# Designing a minibinder for a halobacterial ArsR family regulator

Target, an ArsR family transcriptional regulator from Halobacteria: MAQHQRDDLESDAEDTPLTVLFGSGARVRIVAALLGEDEHDVNVSDLARLAGVARSTVYEHIDELVALGVVERTRTVGGSPMYRLNRDSDVGQQLAKLEGVTLRRLLEPDGQLESE

Starting minibinder, 67 residues: SLLRREVEEAVKRGKRSSKFIERLAEKYEDVPPRELFSLYDEATAAKNSDAKNIVRRIIMFIYRRRR

Co-folded model of the target and the binder:
Amino acid sequence: MAQHQRDDLESDAEDTPLTVLFGSGARVRIVAALLGEDEHDVNVSDLARLAGVARSTVYEHIDELVALGVVERTRTVGGSPMYRLNRDSDVGQQLAKLEGVTLRRLLEPDGQLESE
Amino acid sequence: SLLRREVEEAVKRGKRSSKFIERLAEKYEDVPPRELFSLYDEATAAKNSDAKNIVRRIIMFIYRRRR
């Protein structure tokens, strides 16, 4: 089945600003994937696909991310918990800001950033 | 700008395949980086995650090509 081509927008090896900064560890990939989904929650299977990791790997990390307030568990759909980045938390807000700042550094390491 | 219009149209049509992003990034590889950052910030402020992700992926593609 070729249906995965439309859903392979992030390719599992694709760099993101956070993985460039910190390496491509599973937890970083999970956080980066949730940053990309903004306010949308996703189930574990979709999160694993977006992050390029196994579902078991998501389970290994997700509860601690929820306990830290970085990720929130929102609802249950068909017995599956849904997750999204907690953008109301200080950590979530700083992660989103870091992603944006890092994007600028990747193309303009000098000169184009406004310091005001 | 032409890039802004193409990003908006891509969101409307649901175009986000890797081939599509690669084509946009190649077409606009010489656009001033400030334009890319402006579109990213605008999409972020509008909570337009599809537009934000398209622009981010364009930036990441350009970054990879320059390394």

The site on the target combines nonpolar residues (P17, V20, L103, L106, L107), the basic R104 and acidic stretches around E14 and D38. The binder faces it mainly with helices 3 and 4.

Nothing here is measured in a lab: every structure and outcome is computed. Each step makes substitutions in the binder and is compared with the best design so far.

## Step 1

What do F37D and R57M do to the starting design?

Result: Predicted binding is weaker. On helix 3, F37 lies against target R104, L107 and E108. Aspartate forms a salt bridge with R104 but gives up the other contacts, while M57, on helix 4, loses the arginine's contact with target L9. The new charge pair may not repay the lost packing, though either substitution could be responsible.

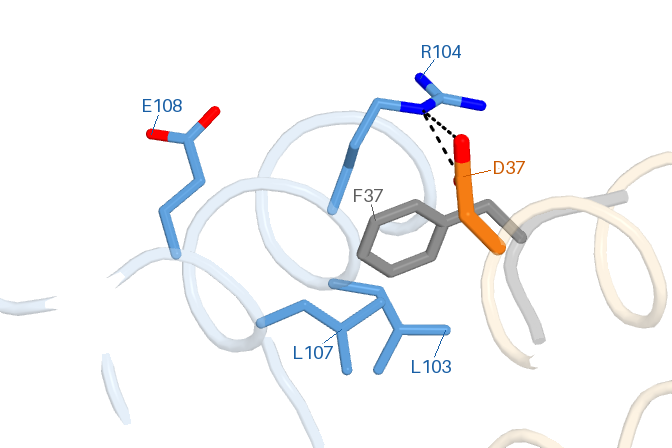
F37D beside target L103, R104, L107 and E108, with the old side chain gray, the new one orange and target residues blue. Dashes in these pictures mark polar contacts in a single prediction; the text goes by what most predictions agree on, which may be fewer bonds.

## Step 2

How does F37Y fare alongside R56H?

Result: Predicted affinity falls sharply. Tyrosine adds a hydroxyl to the ring and hydrogen-bonds to the backbone of target R104 and L107. On helix 4, H56 keeps the contact with target L103 and adds P17, but binder N53 loses its hydrogen bond to target G36. These contacts do not readily explain so large a drop.

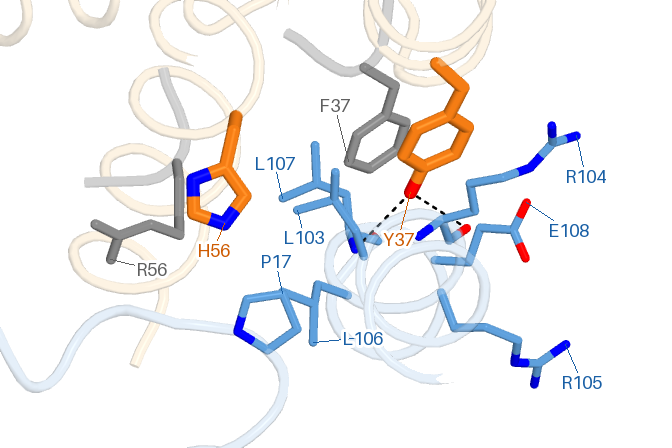
F37Y and R56H with target P17, L103, R104 and L107.

## Step 3

What if F37Y is paired with R66Y?

Result: The pair is disfavored by the calculation. Y37 makes the same backbone hydrogen bonds, and position 66, late in helix 4, loses its glancing contact with target L107. A hydroxyl must shed water to enter an interface, so its new bonds may bring no net gain.

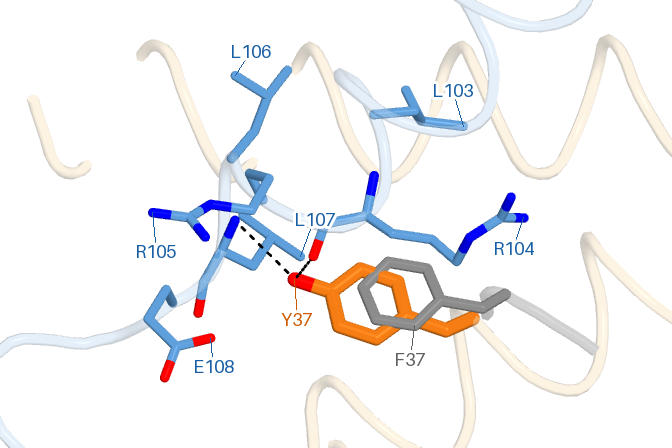
F37Y with target residues L103 through E108.

## Step 4

What happens with I59Y and Y63F, both on helix 4?

Result: This design is predicted to bind worse. Position 59 still meets target L103 and L107, and position 63 still meets target V20 and L106. However, the binder shifts, gaining polar contacts elsewhere while its K52 parts from target D38 and its I62 from target L107. The bulkier ring at 59 may force that adjustment.

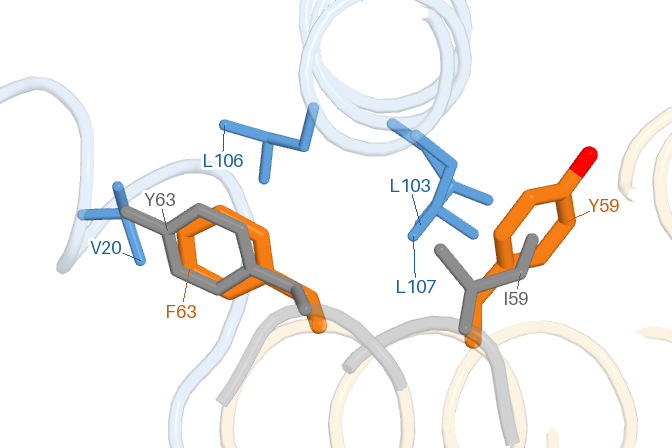
I59Y and Y63F against target V20, L103, L106 and L107.

## Step 5

And if Y63F comes with I59V?

Result: Predicted binding is about the same. The smaller valine still reaches target L103 and L107, and F63 rests against target V20 and L106 without needing a hydroxyl. Since step 4 differs only at position 59, its loss points to the tyrosine there. The starting design stays in place.

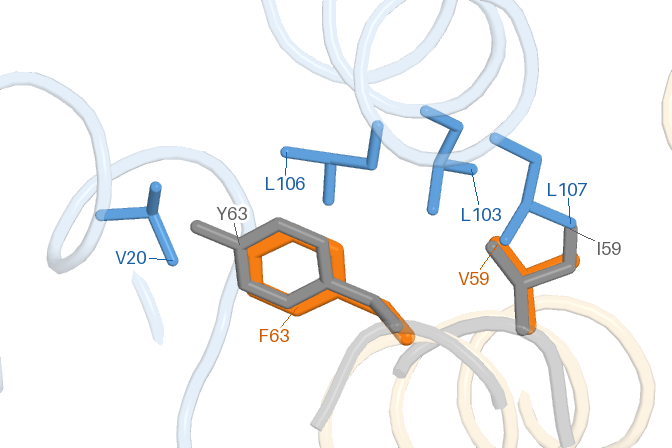
Y63F and I59V against target V20, L103, L106 and L107.

## Step 6

What is the effect of L2E and S18K?

Result: Predicted affinity holds roughly level. Position 2, on helix 1, makes no lasting target contact as either residue. Position 18, on helix 2, goes from grazing target D8 and L9 to grazing E10 and S11. Both seem peripheral in this pose, and neither substitution is kept.

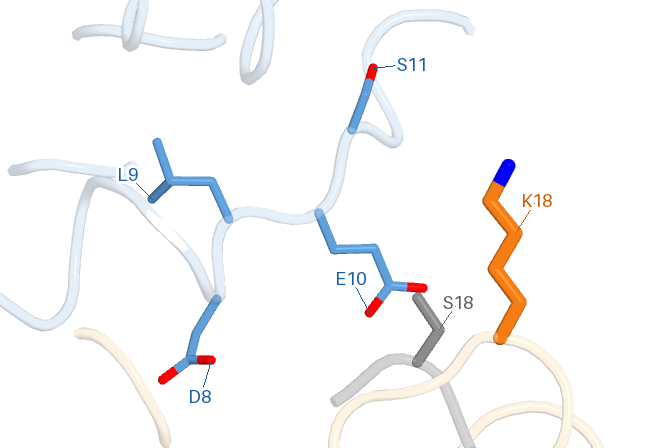
S18K near target D8, L9, E10 and S11.

## Step 7

How do R16P and S18A compare?

Result: The calculation shows no real preference. Proline removes the loop residue's contact with target L9, and A18 only brushes target E14. Binder F61 gains contact with E14 as binder K52 loses its salt bridge to target D38, so gains and losses may cancel. The pair is set aside.

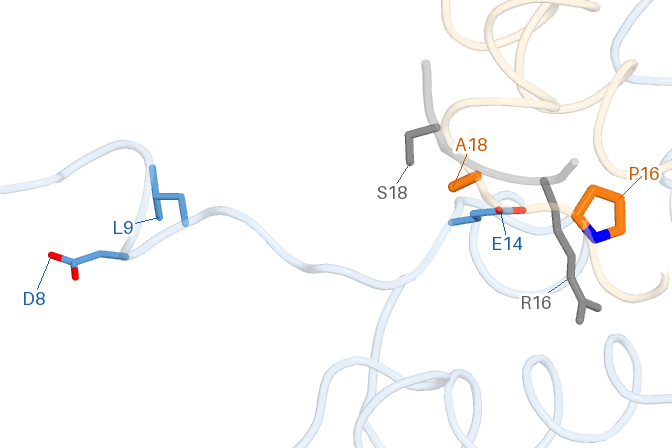
S18A and R16P near target D8, L9 and E14.

## Step 8

What follows from N48R and R56Q?

Result: The variant is expected to be a much weaker binder. Beforehand, N48 sits in a loop with no stable target partner, and R56 leans on target L103. The variant cannot be placed reliably on the target, so there are no trustworthy new contacts to explain the loss.

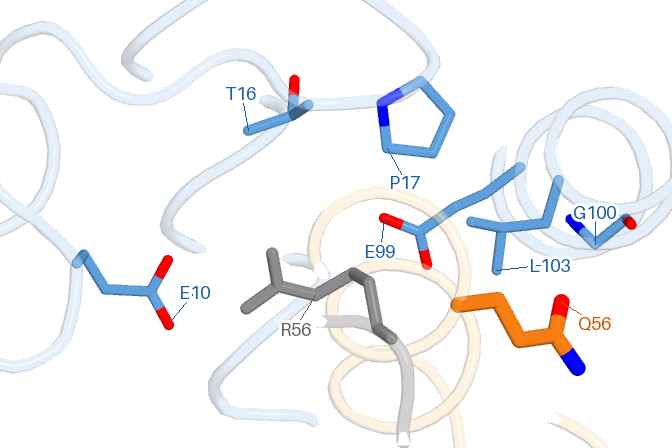
R56Q, laid onto the earlier design's pose, near target P17, E99 and L103.

## Step 9

What do D50R and R67Q bring?

Result: Predicted binding is stronger. Neither position 50, on helix 4, nor the terminal position 67 holds a steady contact before or after. The pose shifts, however, letting binder S18 hydrogen-bond to target E10 and binder R56 form a salt bridge with target D12. Replacing an acid with a base near the acidic stretch around target E37 may help, but neither substitution is tested alone. Both are carried forward.

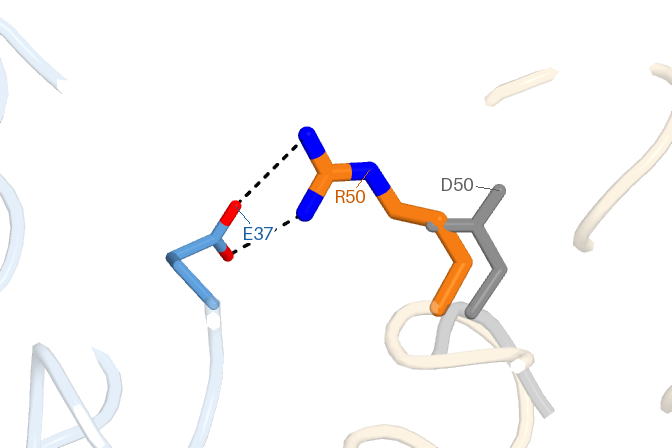
D50R near target E37.

## Step 10

On this new background, how do F37M and R57M fare?

Result: Predicted affinity falls. M37 keeps the contacts with target R104 and L107 and adds L103. M57 loses the arginine's contact with target D12, and binder S18 loses its hydrogen bond to target E10. The cost may lie in trading a rigid ring for a flexible chain, in removing positive charge beside target acids, or in both.

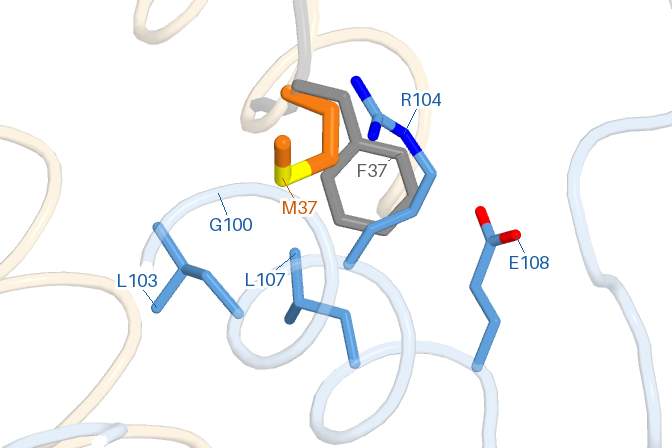
F37M among target L103, R104 and L107.

## Step 11

What about the aromatic swaps Y40F and Y63W?

Result: Together they are predicted to bind worse. On helix 3, Y40 hydrogen-bonds to target E99 and touches G100 and L103; phenylalanine, lacking the hydroxyl, retains only L103. W63 keeps target L106 and adds V20. Either the reduced contact at 40 or the extra bulk at 63 could account for the decline.

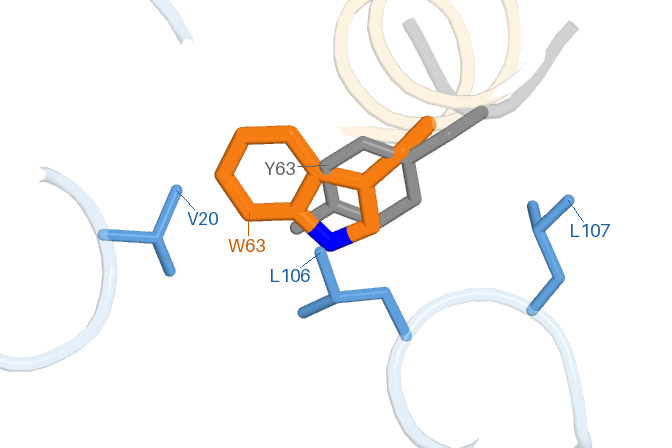
Y63W beside target V20, L106 and L107.

## Step 12

How does the design respond to F37W and R57H?

Result: It is expected to be a weaker binder. Tryptophan spreads beyond target R104 and L107 to G100, L103 and L113, while H57 stays against target D12. The binder shifts, breaking the links from its Y40 to target E99 and its D41 to target R104. A larger ring may gain surface at its neighbors' expense, although the loss of R57 could also matter.

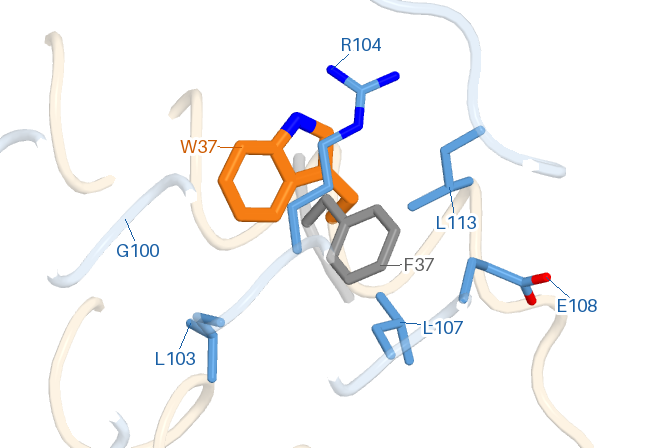
F37W with target G100, L103, R104, L107 and L113.

## Step 13

What comes of N48Q and R64K?

Result: Predicted binding is far weaker. In the best design so far, R64 on helix 4 forms a salt bridge with target D15, and N48 has no regular partner. No dependable pose emerges for the variant, leaving the cause open. Lysine keeps the charge but lacks arginine's reach and branched hydrogen-bonding group; alternatively, N48 may help shape its loop.

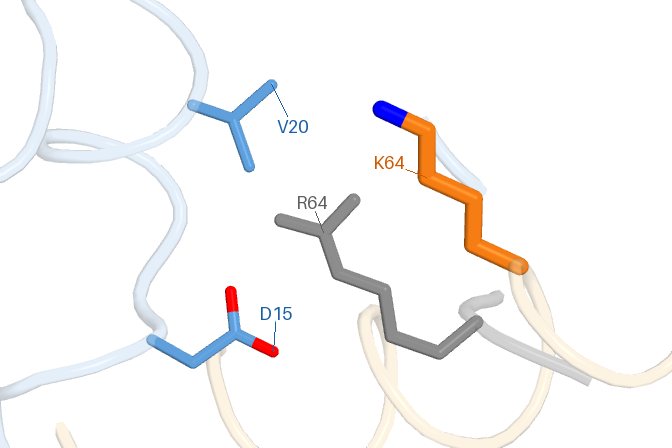
R64K, laid onto the earlier design's pose, near target D15 and V20.

## Step 14

What do K47G and R56L do?

Result: Predicted affinity rises. Glycine removes a positive loop charge that sits close to target R87. L56 gives up the salt bridge to target D12 but keeps the contacts with P17, E99 and L103. Elsewhere, binder F37 reaches target L103 and binder R50 reaches target H40, while binder Y40 and N53 lose hydrogen bonds. Relief of repulsion and a better match to a largely nonpolar patch are both plausible reasons. The pair is carried forward.

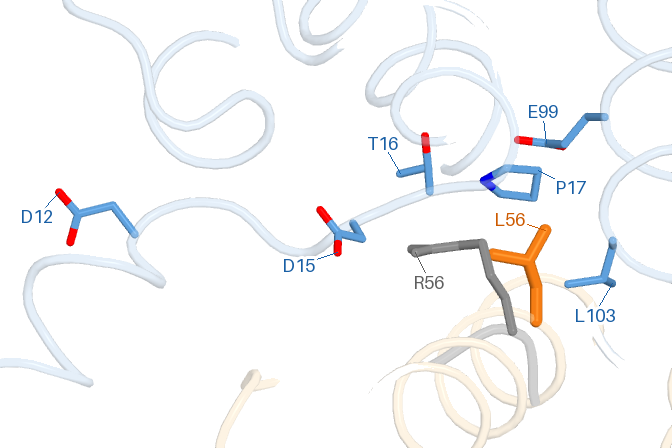
R56L with target D12, P17, E99 and L103.

## Step 15

Where do S18D and I59Y lead?

Result: They are strongly disfavored by the calculation. S18 now hydrogen-bonds to target E14, and aspartate replaces that bond with a meeting of negative charges. Y59 keeps target L103 and L107 and adds backbone hydrogen bonds to L106 and L107, but binder S49, K52 and M60 each lose contact with part of the site. Repulsion and, as in step 4, excess bulk may both contribute.

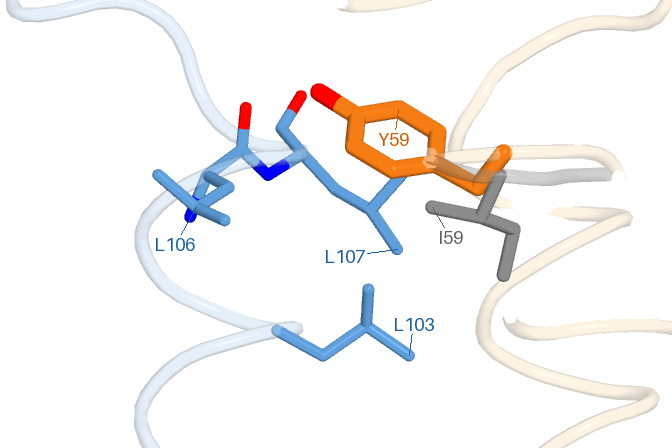
I59Y against target L103, L106 and L107.

## Step 16

How do R50Y and I59L fare?

Result: Predicted affinity is essentially unchanged. Leucine meets target L103 and L107 just as isoleucine does. Y50 loses the arginine's salt bridge with target E37 and its contact with H40, which suggests these are dispensable unless the leucine compensates. Neither substitution is kept.

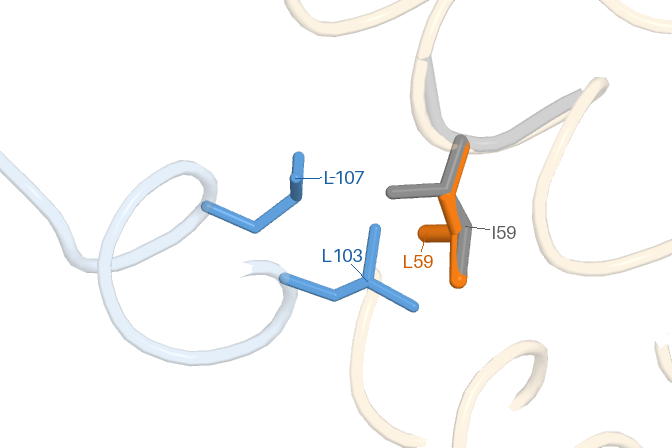
I59L against target L103 and L107.

## Step 17

What is the effect of R50K and M60I?

Result: The design is predicted to bind much worse. K50 loses target E37 and H40. On helix 4, M60 spans target D15, T16, P17, L103 and L106, whereas the shorter, branched isoleucine no longer reaches the leucines. Since step 16 tolerates the same losses at position 50, M60I is the likelier cause, though it is not isolated.

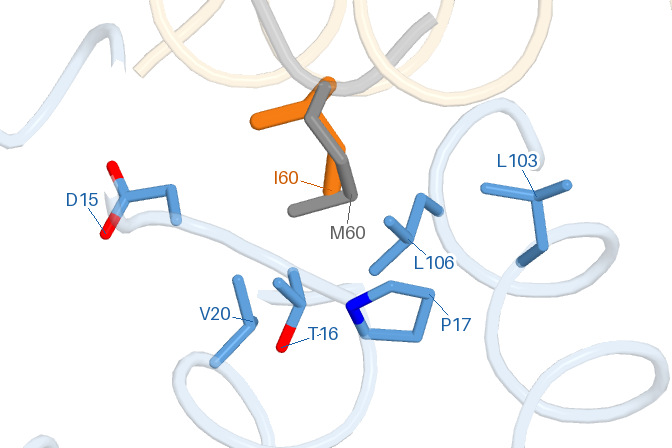
M60I with target D15, T16, P17, L103 and L106.

## The final design

The best design overall comes from step 14 and carries K47G, D50R, R56L and R67Q. Its predicted binding is far stronger than that of the starting design, and its interface is modelled with confidence.

Final sequence: SLLRREVEEAVKRGKRSSKFIERLAEKYEDVPPRELFSLYDEATAAGNSRAKNIVLRIIMFIYRRRQ

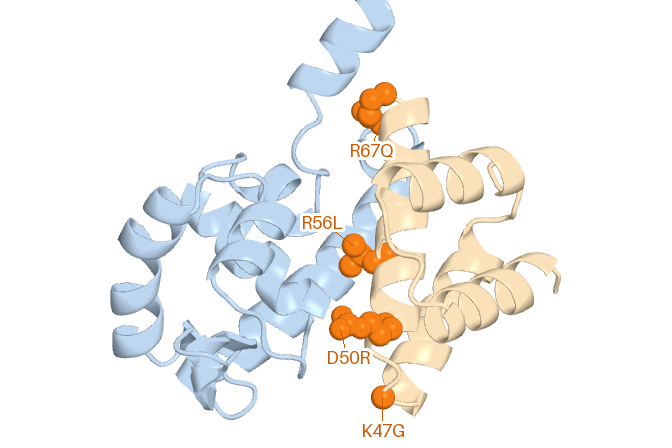
The final complex, with the target pale blue, the binder pale orange and side chains that differ from the start as orange spheres.

## What this target wants from a binder

The predictions favor a nonpolar core, with binder F37, Y40, L56, I59, M60 and Y63 covering target P17, V20, L103, L106 and L107. Because substitutions come in pairs, most single-position preferences are inferences. The favored designs have phenylalanine at 37, tyrosine at 40 and a long, unbranched methionine at 60, and the best has leucine at 56. Position 59 accepts isoleucine, valine or leucine, and position 63 accepts tyrosine or phenylalanine.

Around that core, the predictions favor complementary charges. Binder D41 pairs with target R104, while binder K52, R57 and R64 pair with target D38, E14 and D15, respectively. Binder R16 and R50 also meet target E37, though both appear more replaceable.

The calculations argue against tyrosine at 59, a shorter side chain at 60, and like charges facing each other, as with an acid at binder 18 or a base at binder 47. Changes at binder 37, 48, 57 or 64 also deserve caution, since every pair containing one lowers predicted affinity. An added hydrogen bond or a broader contact is no guarantee of gain, so judge each alongside what the rest of the interface gives up.